# Substitutions in a helical minibinder against a Luteolibacter luteus SRPBCC protein

The starting design was a 90-residue helical minibinder that laid its first helix against an SRPBCC domain-containing protein from Luteolibacter luteus.

Target: MASGDSPLVVVTHIYPFQRETVFNAWLDPGKVGKWMFGPPLREETIVRMGLEARVGGHFSFVVNREGKDFDHVGEYLEIESPQLLAFTWGIKGMSEDPESRVRVEIVPTTGGCELSLQHQIPAEWAEFVNRTKEGWTKMLASLEKTLAREGKA

Starting design: SAAERAEELRELRRVHRKLFMMFEVYGSPEDEPVQPDDLALLRREHDYLRERGLGQEELTDAELQANFDRIFFAALDIVERRIAELEAAQ

Computed backbone of the complex, before any changes:
Amino acid sequence: MASGDSPLVVVTHIYPFQRETVFNAWLDPGKVGKWMFGPPLREETIVRMGLEARVGGHFSFVVNREGKDFDHVGEYLEIESPQLLAFTWGIKGMSEDPESRVRVEIVPTTGGCELSLQHQIPAEWAEFVNRTKEGWTKMLASLEKTLAREGKA
Amino acid sequence: SAAERAEELRELRRVHRKLFMMFEVYGSPEDEPVQPDDLALLRREHDYLRERGLGQEELTDAELQANFDRIFFAALDIVERRIAELEAAQ
């Protein structure tokens, strides 16, 4: 059944790492700056990666593209290591924004874990559903590459 | 009028949100092609701004595709400046 007014983006990725390793990469600002932003994903530089890893804590991820800063902000709604992370997602300065929500669930598999990401898109932005799915797909693949490099395995 | 300014501000804030969302999901190495949906979305907002006299040149689709990033960031700057002007006049 189609959702009511808000489309839902769902992306999954299977990792050859323990859930704890994958989960912790979402709450480590040094890792977030490596896997979620920057080349080769986008032509941008990291300005600041800050987060408070607690329910009610906030994050601010700032990048510069073409001379302009973009500040990705949100609040952590649920943090249940190593299986559940939920947060709001937006860009600072967007007036009258509908709230965008992301929920990440991580379950074990025989060879590691499977991450499932759900991103609730406001109905006004339904035309971005495919691009949002593509973006998360690329970022989750970048996470795997980042973790593989750090493991030197 | 005040009603006309309020409506223009609402429309520009909608365009601003669309451009910001496009920014979030768009971004690629120079060698990746611009997808048709992205081109169509930027075309729509480019034409909207041009019809309002807000500084965008008339472009063919080929020119828009070849200059996608430049036109996108120019549109974002135009919208932000016009929003600031309208907010200051309130």
């Amino acid at each position: 059944m189609a959702s009511g007014d808000s489309p839902l983006v769902v992306v999954t990725h299977i990792y050859p790492f323990q859930r704890e390793t994958v989960f912790n990469a979402w709450l480590d600002p040094g890792k977030v700056g490596k896997w979620m932003f920057g080349p080769p994903l986008r032509e941008e530089t990291i300005v600041r990666m800050g987060l408070e890893a607690r329910v009610g804590g906030h994050f601010s991820f700032v990048v510069n593209r073409e001379g302009k800063d973009f500040d990705h902000v949100g609040e952590y709604l649920e943090i249940e290591s190593p299986q559940l992370l939920a947060f709001t997602w937006g860009i600072k300065g967007m007036s009258e924004d509908p709230e965008s929500r992301v929920r990440v669930e991580i379950v074990p598999t025989t060879g590691g874990c499977e991450l499932s990401l759900q991103h609730q898109i406001p109905a006004e932005w339904a035309e971005f559903v495919n691009r949002t799915k593509e973006g998360w797909t690329k970022m989750l693949a970048s996470l795997e590459k980042t973790l593989a490099r750090e493991g030197k395995a | 009028s005040a009603a006309e300014r309020a409506e223009e501000l609402r429309e520009l804030r909608r365009v601003h949100r669309k451009l910001f969302m496009m920014f979030e999901v768009y971004g690629s190495p120079e060698d990746e092609p611009v997808q048709p949906d992205d081109l169509a979305l930027l075309r729509r907002e480019h034409d909207y701004l041009r019809e309002r006299g807000l500084g965008q040149e008339e472009l063919t689709d080929a020119e828009l595709q070849a200059n996608f990033d430049r036109i996108f960031f120019a549109a974002l700057d135009i919208v932000e400046r016009r929003i600031a002007e309208l907010e200051a006049a309130q």

Binder Phe20 and Met21, on helix 1, rested on a nonpolar patch formed by target Phe70, Ile91, Met94, Trp125 and Phe128. On one side, helix 2 paired charges with target Glu127 and Arg131; on the other, helix 3 reached target Arg65 and Lys68. All structures here were computed, so every effect on binding is a prediction, not a measurement. Each design was compared with the baseline, the best design up to that point.

## Arg13Ile

Binder Arg13, on helix 1, only grazed target Ser95. With isoleucine there, predicted binding was weaker, and the binder could not be placed reliably on the target. So marginal a contact does not explain the loss.

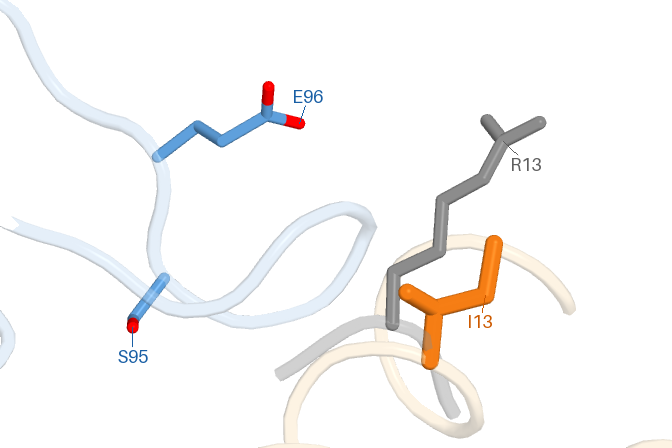
Arg13Ile near target Ser95 and Glu96, with the old side chain in gray, the new one in orange and target residues in blue. These views use one predicted model apiece and draw its polar contacts as dashes; some don't hold up in repeat predictions, and the text doesn't count them.

## Phe20Trp

Binder Phe20 packed against target Phe70, Ile91 and Met94. Tryptophan left predicted binding essentially unchanged. It kept Phe70 and Met94 but lost Ile91, and helix 3 lost its packing on Phe70. The larger ring apparently fitted without adding anything.

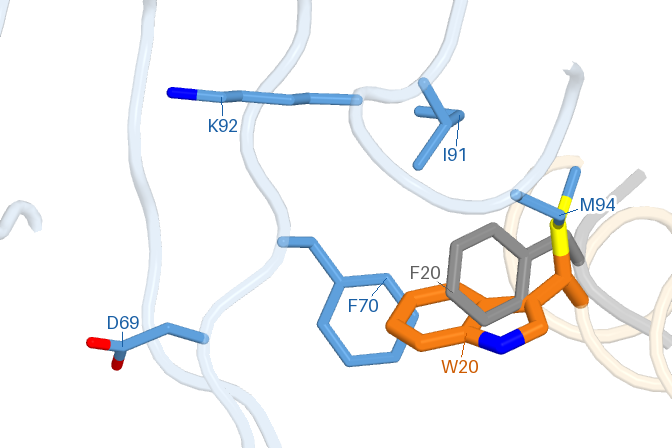
Phe20Trp with target Phe70, Ile91 and Met94.

## Met21Phe

Binder Met21 lay on target Trp125 and Phe128. Predicted binding was about the same with phenylalanine. The ring kept both partners and reached target Ser95, while helix 3 again left Phe70. Either nonpolar side chain seemed to suit this aromatic surface.

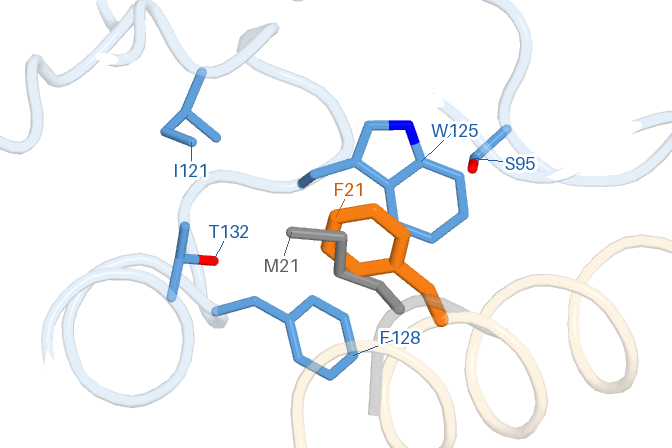
Met21Phe with target Ser95, Trp125 and Phe128.

## Met21Phe, Phe23Lys, Glu24Asp and Ser28Leu

Met21Phe was next combined with substitutions at binder Phe23, which packed on target Arg65 and Phe70, Glu24, which touched target Ile91, and the peripheral loop residue Ser28. Together they made no appreciable difference to predicted binding. Asp24 hydrogen-bonded to target His72 and Phe21 reached Ile91, but Lys23 and Leu28 only brushed the surface. Gains and losses may have cancelled.

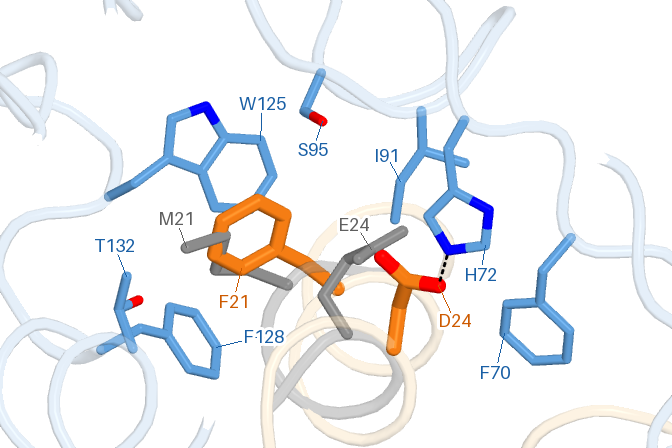
Glu24Asp and Met21Phe with target Phe70, His72, Ile91, Trp125 and Phe128.

## Pro29Gly

Binder Pro29, in the loop after helix 1, lightly touched target Pro40. Predicted binding held level with glycine, which made no lasting contact. The proline ring was probably dispensable here.

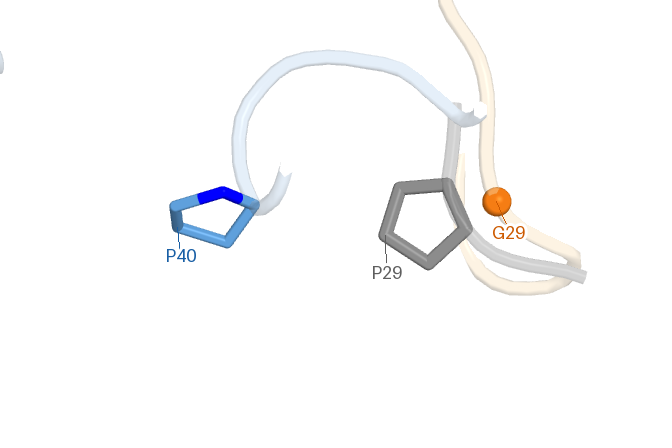
Pro29Gly near target Pro40.

## Glu32Ile

In the same loop, binder Glu32 formed a salt bridge with target Lys138. Isoleucine gave comparable predicted binding. It packed against the lysine instead, suggesting that this charge pair was worth little.

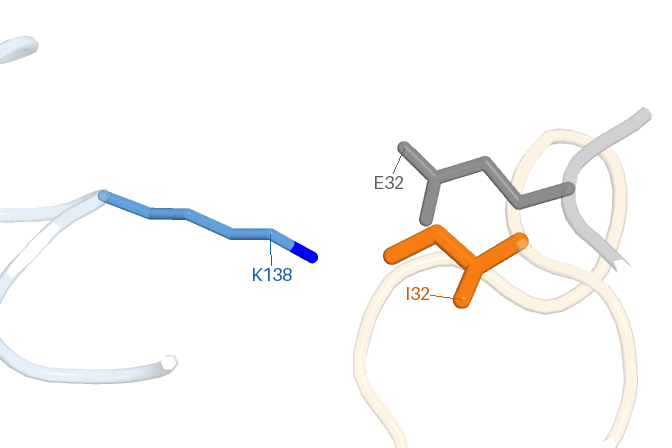
Glu32Ile beside target Lys138.

## Phe20Met, Glu24Asn, Pro29His and Glu80Val

This design altered binder Phe20 on the nonpolar patch, Glu24 against target Ile91, the loop's Pro29, and Glu80, which paired with target Lys68 from helix 3. Predicted binding again stayed about the same. Met20 retained target Phe70 and Met94, while His29 and Val80 had no stable partners. Asn24 hydrogen-bonded to target His72 and, through the backbone, to Arg65, perhaps offsetting the lost salt bridge.

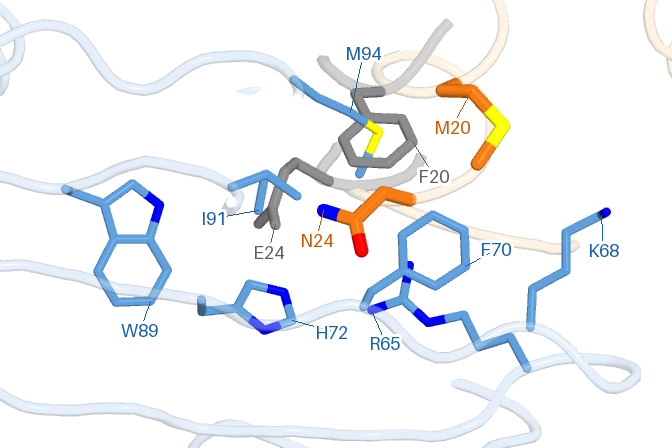
Glu24Asn and Phe20Met with target Arg65, Phe70, His72, Ile91 and Met94.

## Leu41Ile

Binder Leu41, on helix 2, packed against target Glu127 and Phe128. Its isomer gave stronger predicted binding, and this design became the baseline. Ile41 kept the same partners. Nearby, binder Gln35 settled against target Arg131, while binder Asp37 lost its backbone hydrogen bond to that arginine. The different branching may have seated helix 2 better, although the contacts do not establish this.

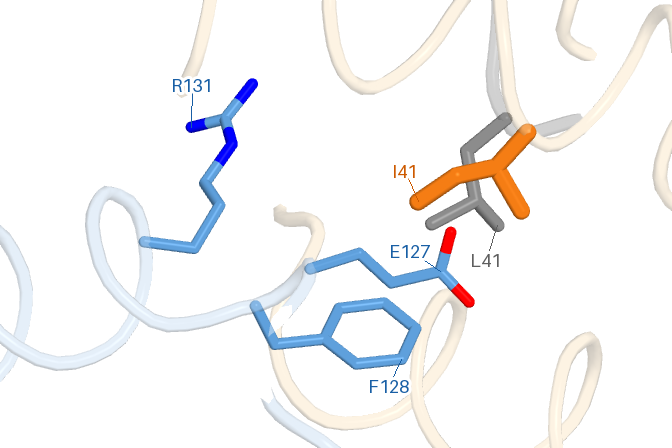
Leu41Ile with target Glu127, Phe128 and Arg131.

## Met22Leu, Tyr26Met, Gly27Pro and Asp69Asn

Binder Met22 rested on target Phe128, and Tyr26 skimmed target Arg65 and Arg131; binder Gly27 and Asp69 had no persistent contacts. Predicted binding was stronger with these substitutions, and all were carried forward alongside Ile41.

Leu22 stayed on Phe128, Pro27 packed on Arg131, and neither Met26 nor Asn69 engaged the target steadily. The unchanged binder Glu24 gained a salt bridge to Arg65. Proline may have stiffened the loop usefully, but no substitution was tested alone.

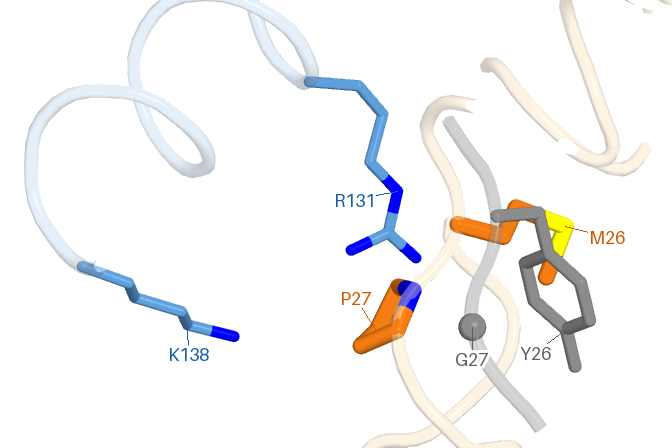
Gly27Pro and Tyr26Met near target Arg131 and Lys138.

## Arg13Lys

Binder Arg13 had no stable target partner in this baseline. Lysine preserved its charge, yet predicted binding was weaker. Lys13 packed on target Ser95 and formed a salt bridge with Glu96, but the binder shifted, and its Glu24 lost target Phe70 and the backbone bond to Arg65. New contacts at the rim seem to have come at the expense of central ones. Given the isoleucine result too, arginine may help maintain the pose in a way its contacts do not reveal.

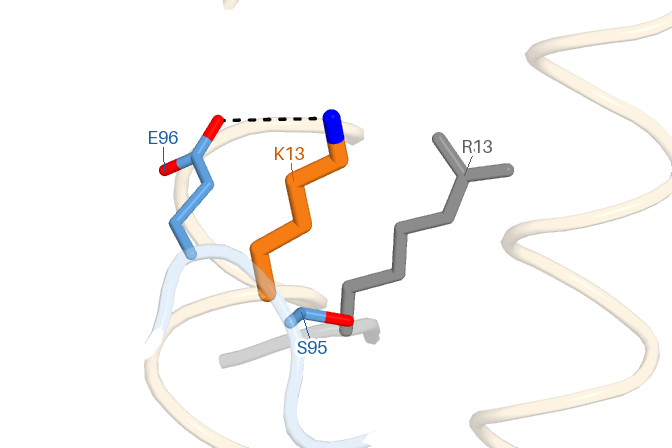
Arg13Lys with target Ser95 and Glu96.

## Arg17Phe, Met21Gln, Phe73Leu and Leu76Met

Binder Arg17 packed on target Met94 and Trp125 and paired with Glu124, while binder Met21 covered Trp125 and Phe128. On helix 3, Phe73 and Leu76 touched target Glu66 and Lys68, respectively. Replacing them all made predicted binding far weaker, and no dependable pose emerged. Removing a salt bridge while putting a polar amide on the aromatic patch is a plausible cause, though the individual effects cannot be separated.

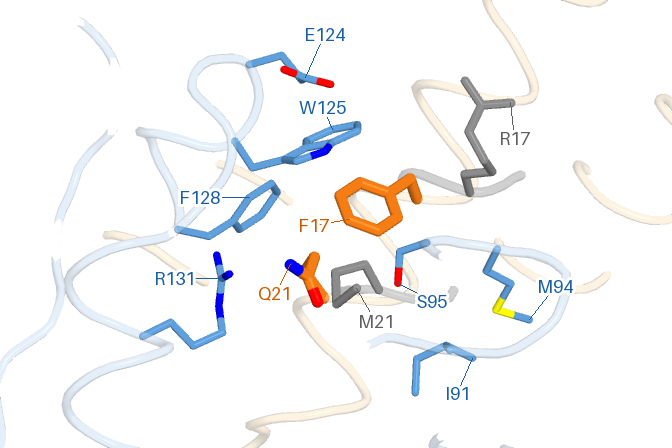
Arg17Phe and Met21Gln with target Met94, Glu124, Trp125 and Phe128.

## His16Asn, Glu24Thr, Gln35Arg and Asp38Gly

By now binder Glu24 paired with target Arg65, hydrogen-bonded to His72 and packed on Phe70 and Ile91. Binder His16 touched target Met94, Gln35 contacted target Arg131 and Glu134, and Asp38 paired with Arg131. The combination weakened predicted binding.

Thr24 kept only Ile91 and the backbone bond to Arg65, and Asn16 scarcely reached Met94. Arg35 formed a salt bridge with Glu134 but brought positive charge close to Arg131, just as Gly38 removed a neutralizing carboxylate. Both target arginines thus lost acidic partners, which probably contributed.

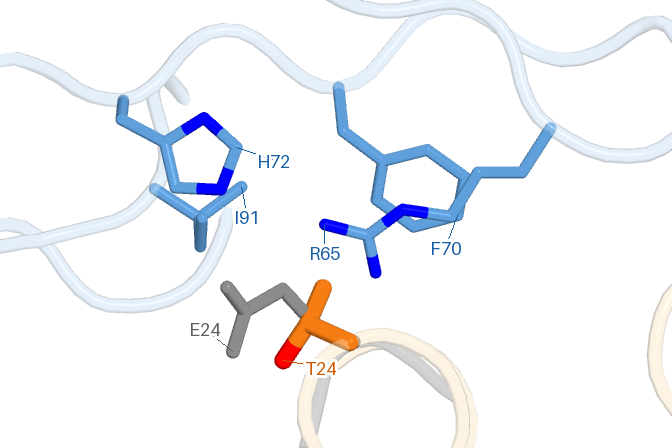
Glu24Thr with target Arg65, Phe70, His72 and Ile91.

## Phe23Ile, Glu24Asp, Leu76Met and Glu80Leu

Binder Phe23 lay against target Arg65, Glu66 and Phe70, next to Glu24 and its network around Arg65 and His72. Binder Leu76 and Glu80 both engaged target Lys68. Predicted binding was much weaker for this design.

The pose moved, and Asp24 traded the whole network for a salt bridge to target Arg42. Ile23 stayed on Arg65 and Phe70, but Met76 and Leu80 left Lys68. Aspartate had been tolerated in an earlier combination, so the loss may reflect the changed context as much as the shorter side chain.

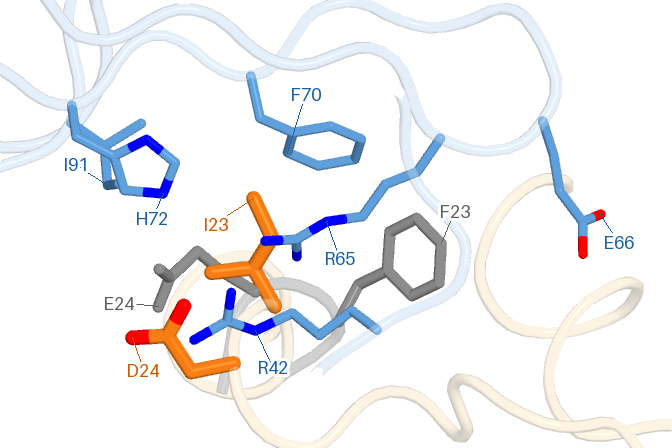
Glu24Asp and Phe23Ile with target Arg42, Arg65, Phe70, His72 and Ile91.

## Glu24Ile

Here only binder Glu24 changed, with its contacts to target Arg65, Phe70, His72 and Ile91. Predicted binding became far weaker. Ile24 retained only Ile91, and the binder shifted, bringing helix 1 into new contacts with target Ser95 and Glu96. Isoleucine can neither pair with arginine nor hydrogen-bond to histidine through its side chain, so these polar interactions probably anchored the baseline's pose.

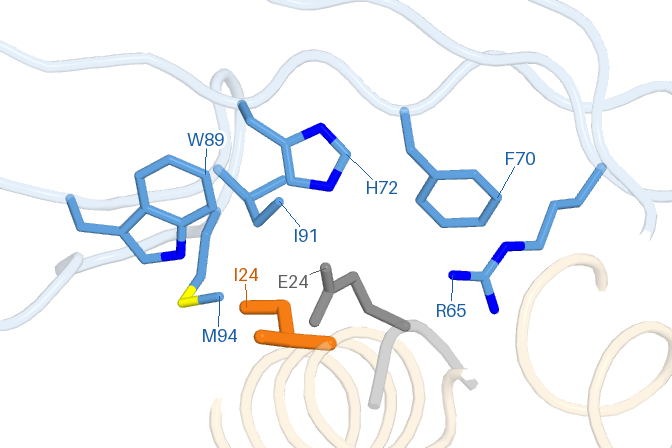
Glu24Ile with target Arg65, Phe70, His72 and Ile91.

## Phe23Lys, Glu24Asp, Asp38Glu and Ile41Phe

This design changed binder Phe23 and Glu24 beside target Arg65 and Phe70, Asp38 opposite target Arg131, and Ile41 on target Glu127 and Phe128. The result was weaker predicted binding. Asp24 preserved most of the glutamate's contacts and Glu38 kept its salt bridge, but Lys23 held only Phe70 and Phe41 lost steady contact altogether. Poorer packing at binder positions 23 and 41 is a reasonable suspect, though neither was isolated.

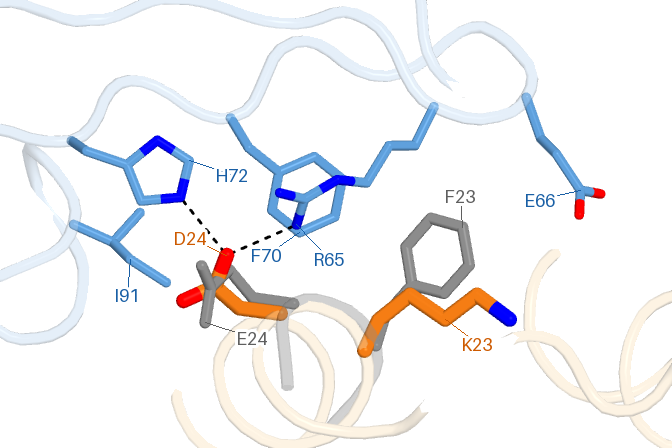
Glu24Asp and Phe23Lys with target Arg65, Glu66, Phe70, His72 and Ile91.

## Glu32Leu

Binder Glu32 now paired with target Arg131 and Lys138, but also sat close to target Glu134. Leucine strengthened predicted binding and was kept. It only brushed Arg131 and Lys138, while binder Pro27 moved from Arg131 to target Arg42. Relief of repulsion from Glu134 may have outweighed the lost salt bridges. That would fit the neutral result for isoleucine in the starting design, where this repulsion was not seen, although the side chains also differ in shape.

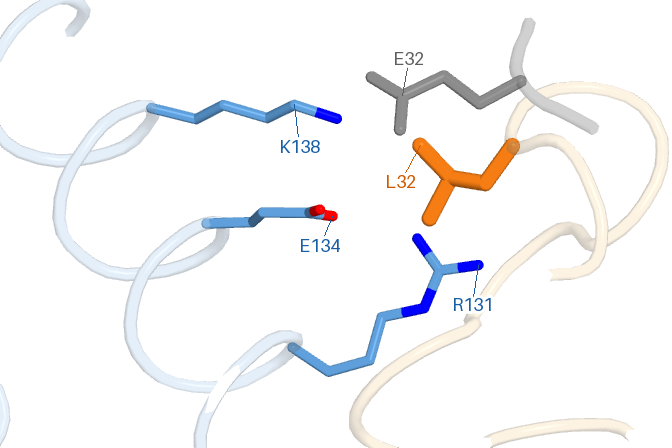
Glu32Leu with target Arg131, Glu134 and Lys138.

## The final design and what the target favors

The best design carried Met22Leu, Tyr26Met, Gly27Pro, Glu32Leu, Leu41Ile and Asp69Asn. Its predicted binding was far stronger than that of the starting design, and its interface was modeled with confidence.

Final design: SAAERAEELRELRRVHRKLFMLFEVMPSPEDLPVQPDDLAILRREHDYLRERGLGQEELTDAELQANFNRIFFAALDIVERRIAELEAAQ

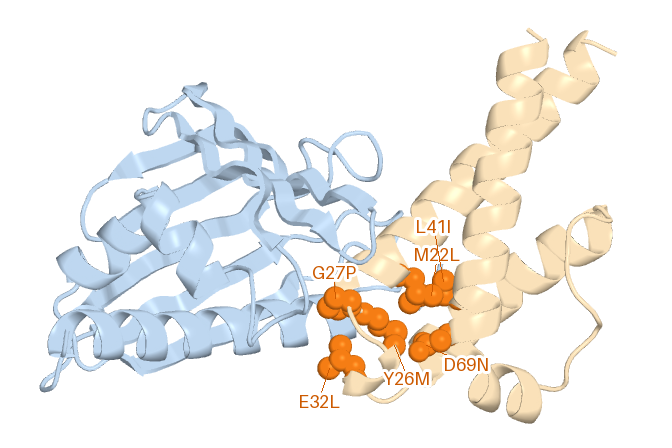
The final complex, with the target in pale blue, the binder in pale orange and side chains that differ from the start as orange spheres.

The predictions favor nonpolar side chains at binder positions 20 to 22, covering target Phe70, Ile91, Met94, Trp125 and Phe128; larger rings at 20 or 21 brought no gain. They favor isoleucine at binder position 41 against Phe128, and leucine over glutamate at 32, near target Glu134. The loop did well with Pro27, though that arrived with other substitutions.

Around this core, the models favor glutamate at binder position 24, linking target Arg65 and His72. Aspartate and asparagine were tolerated there only in early combinations. The best design also retained Phe23 on target Phe70 and a rim of charge pairs: binder Arg17 with target Glu124, binder Lys18 and Arg44 with target Glu127, binder Asp38 with target Arg131, and binder Glu80 with target Lys68.

The clearest things to avoid, by these predictions, are isoleucine at binder position 24 and replacing binder Arg13, despite its sparse contacts. Evidence from combined substitutions also cautions against a polar residue at 21, loss of Arg17, a bulky ring at 41 and added positive charge beside target Arg131.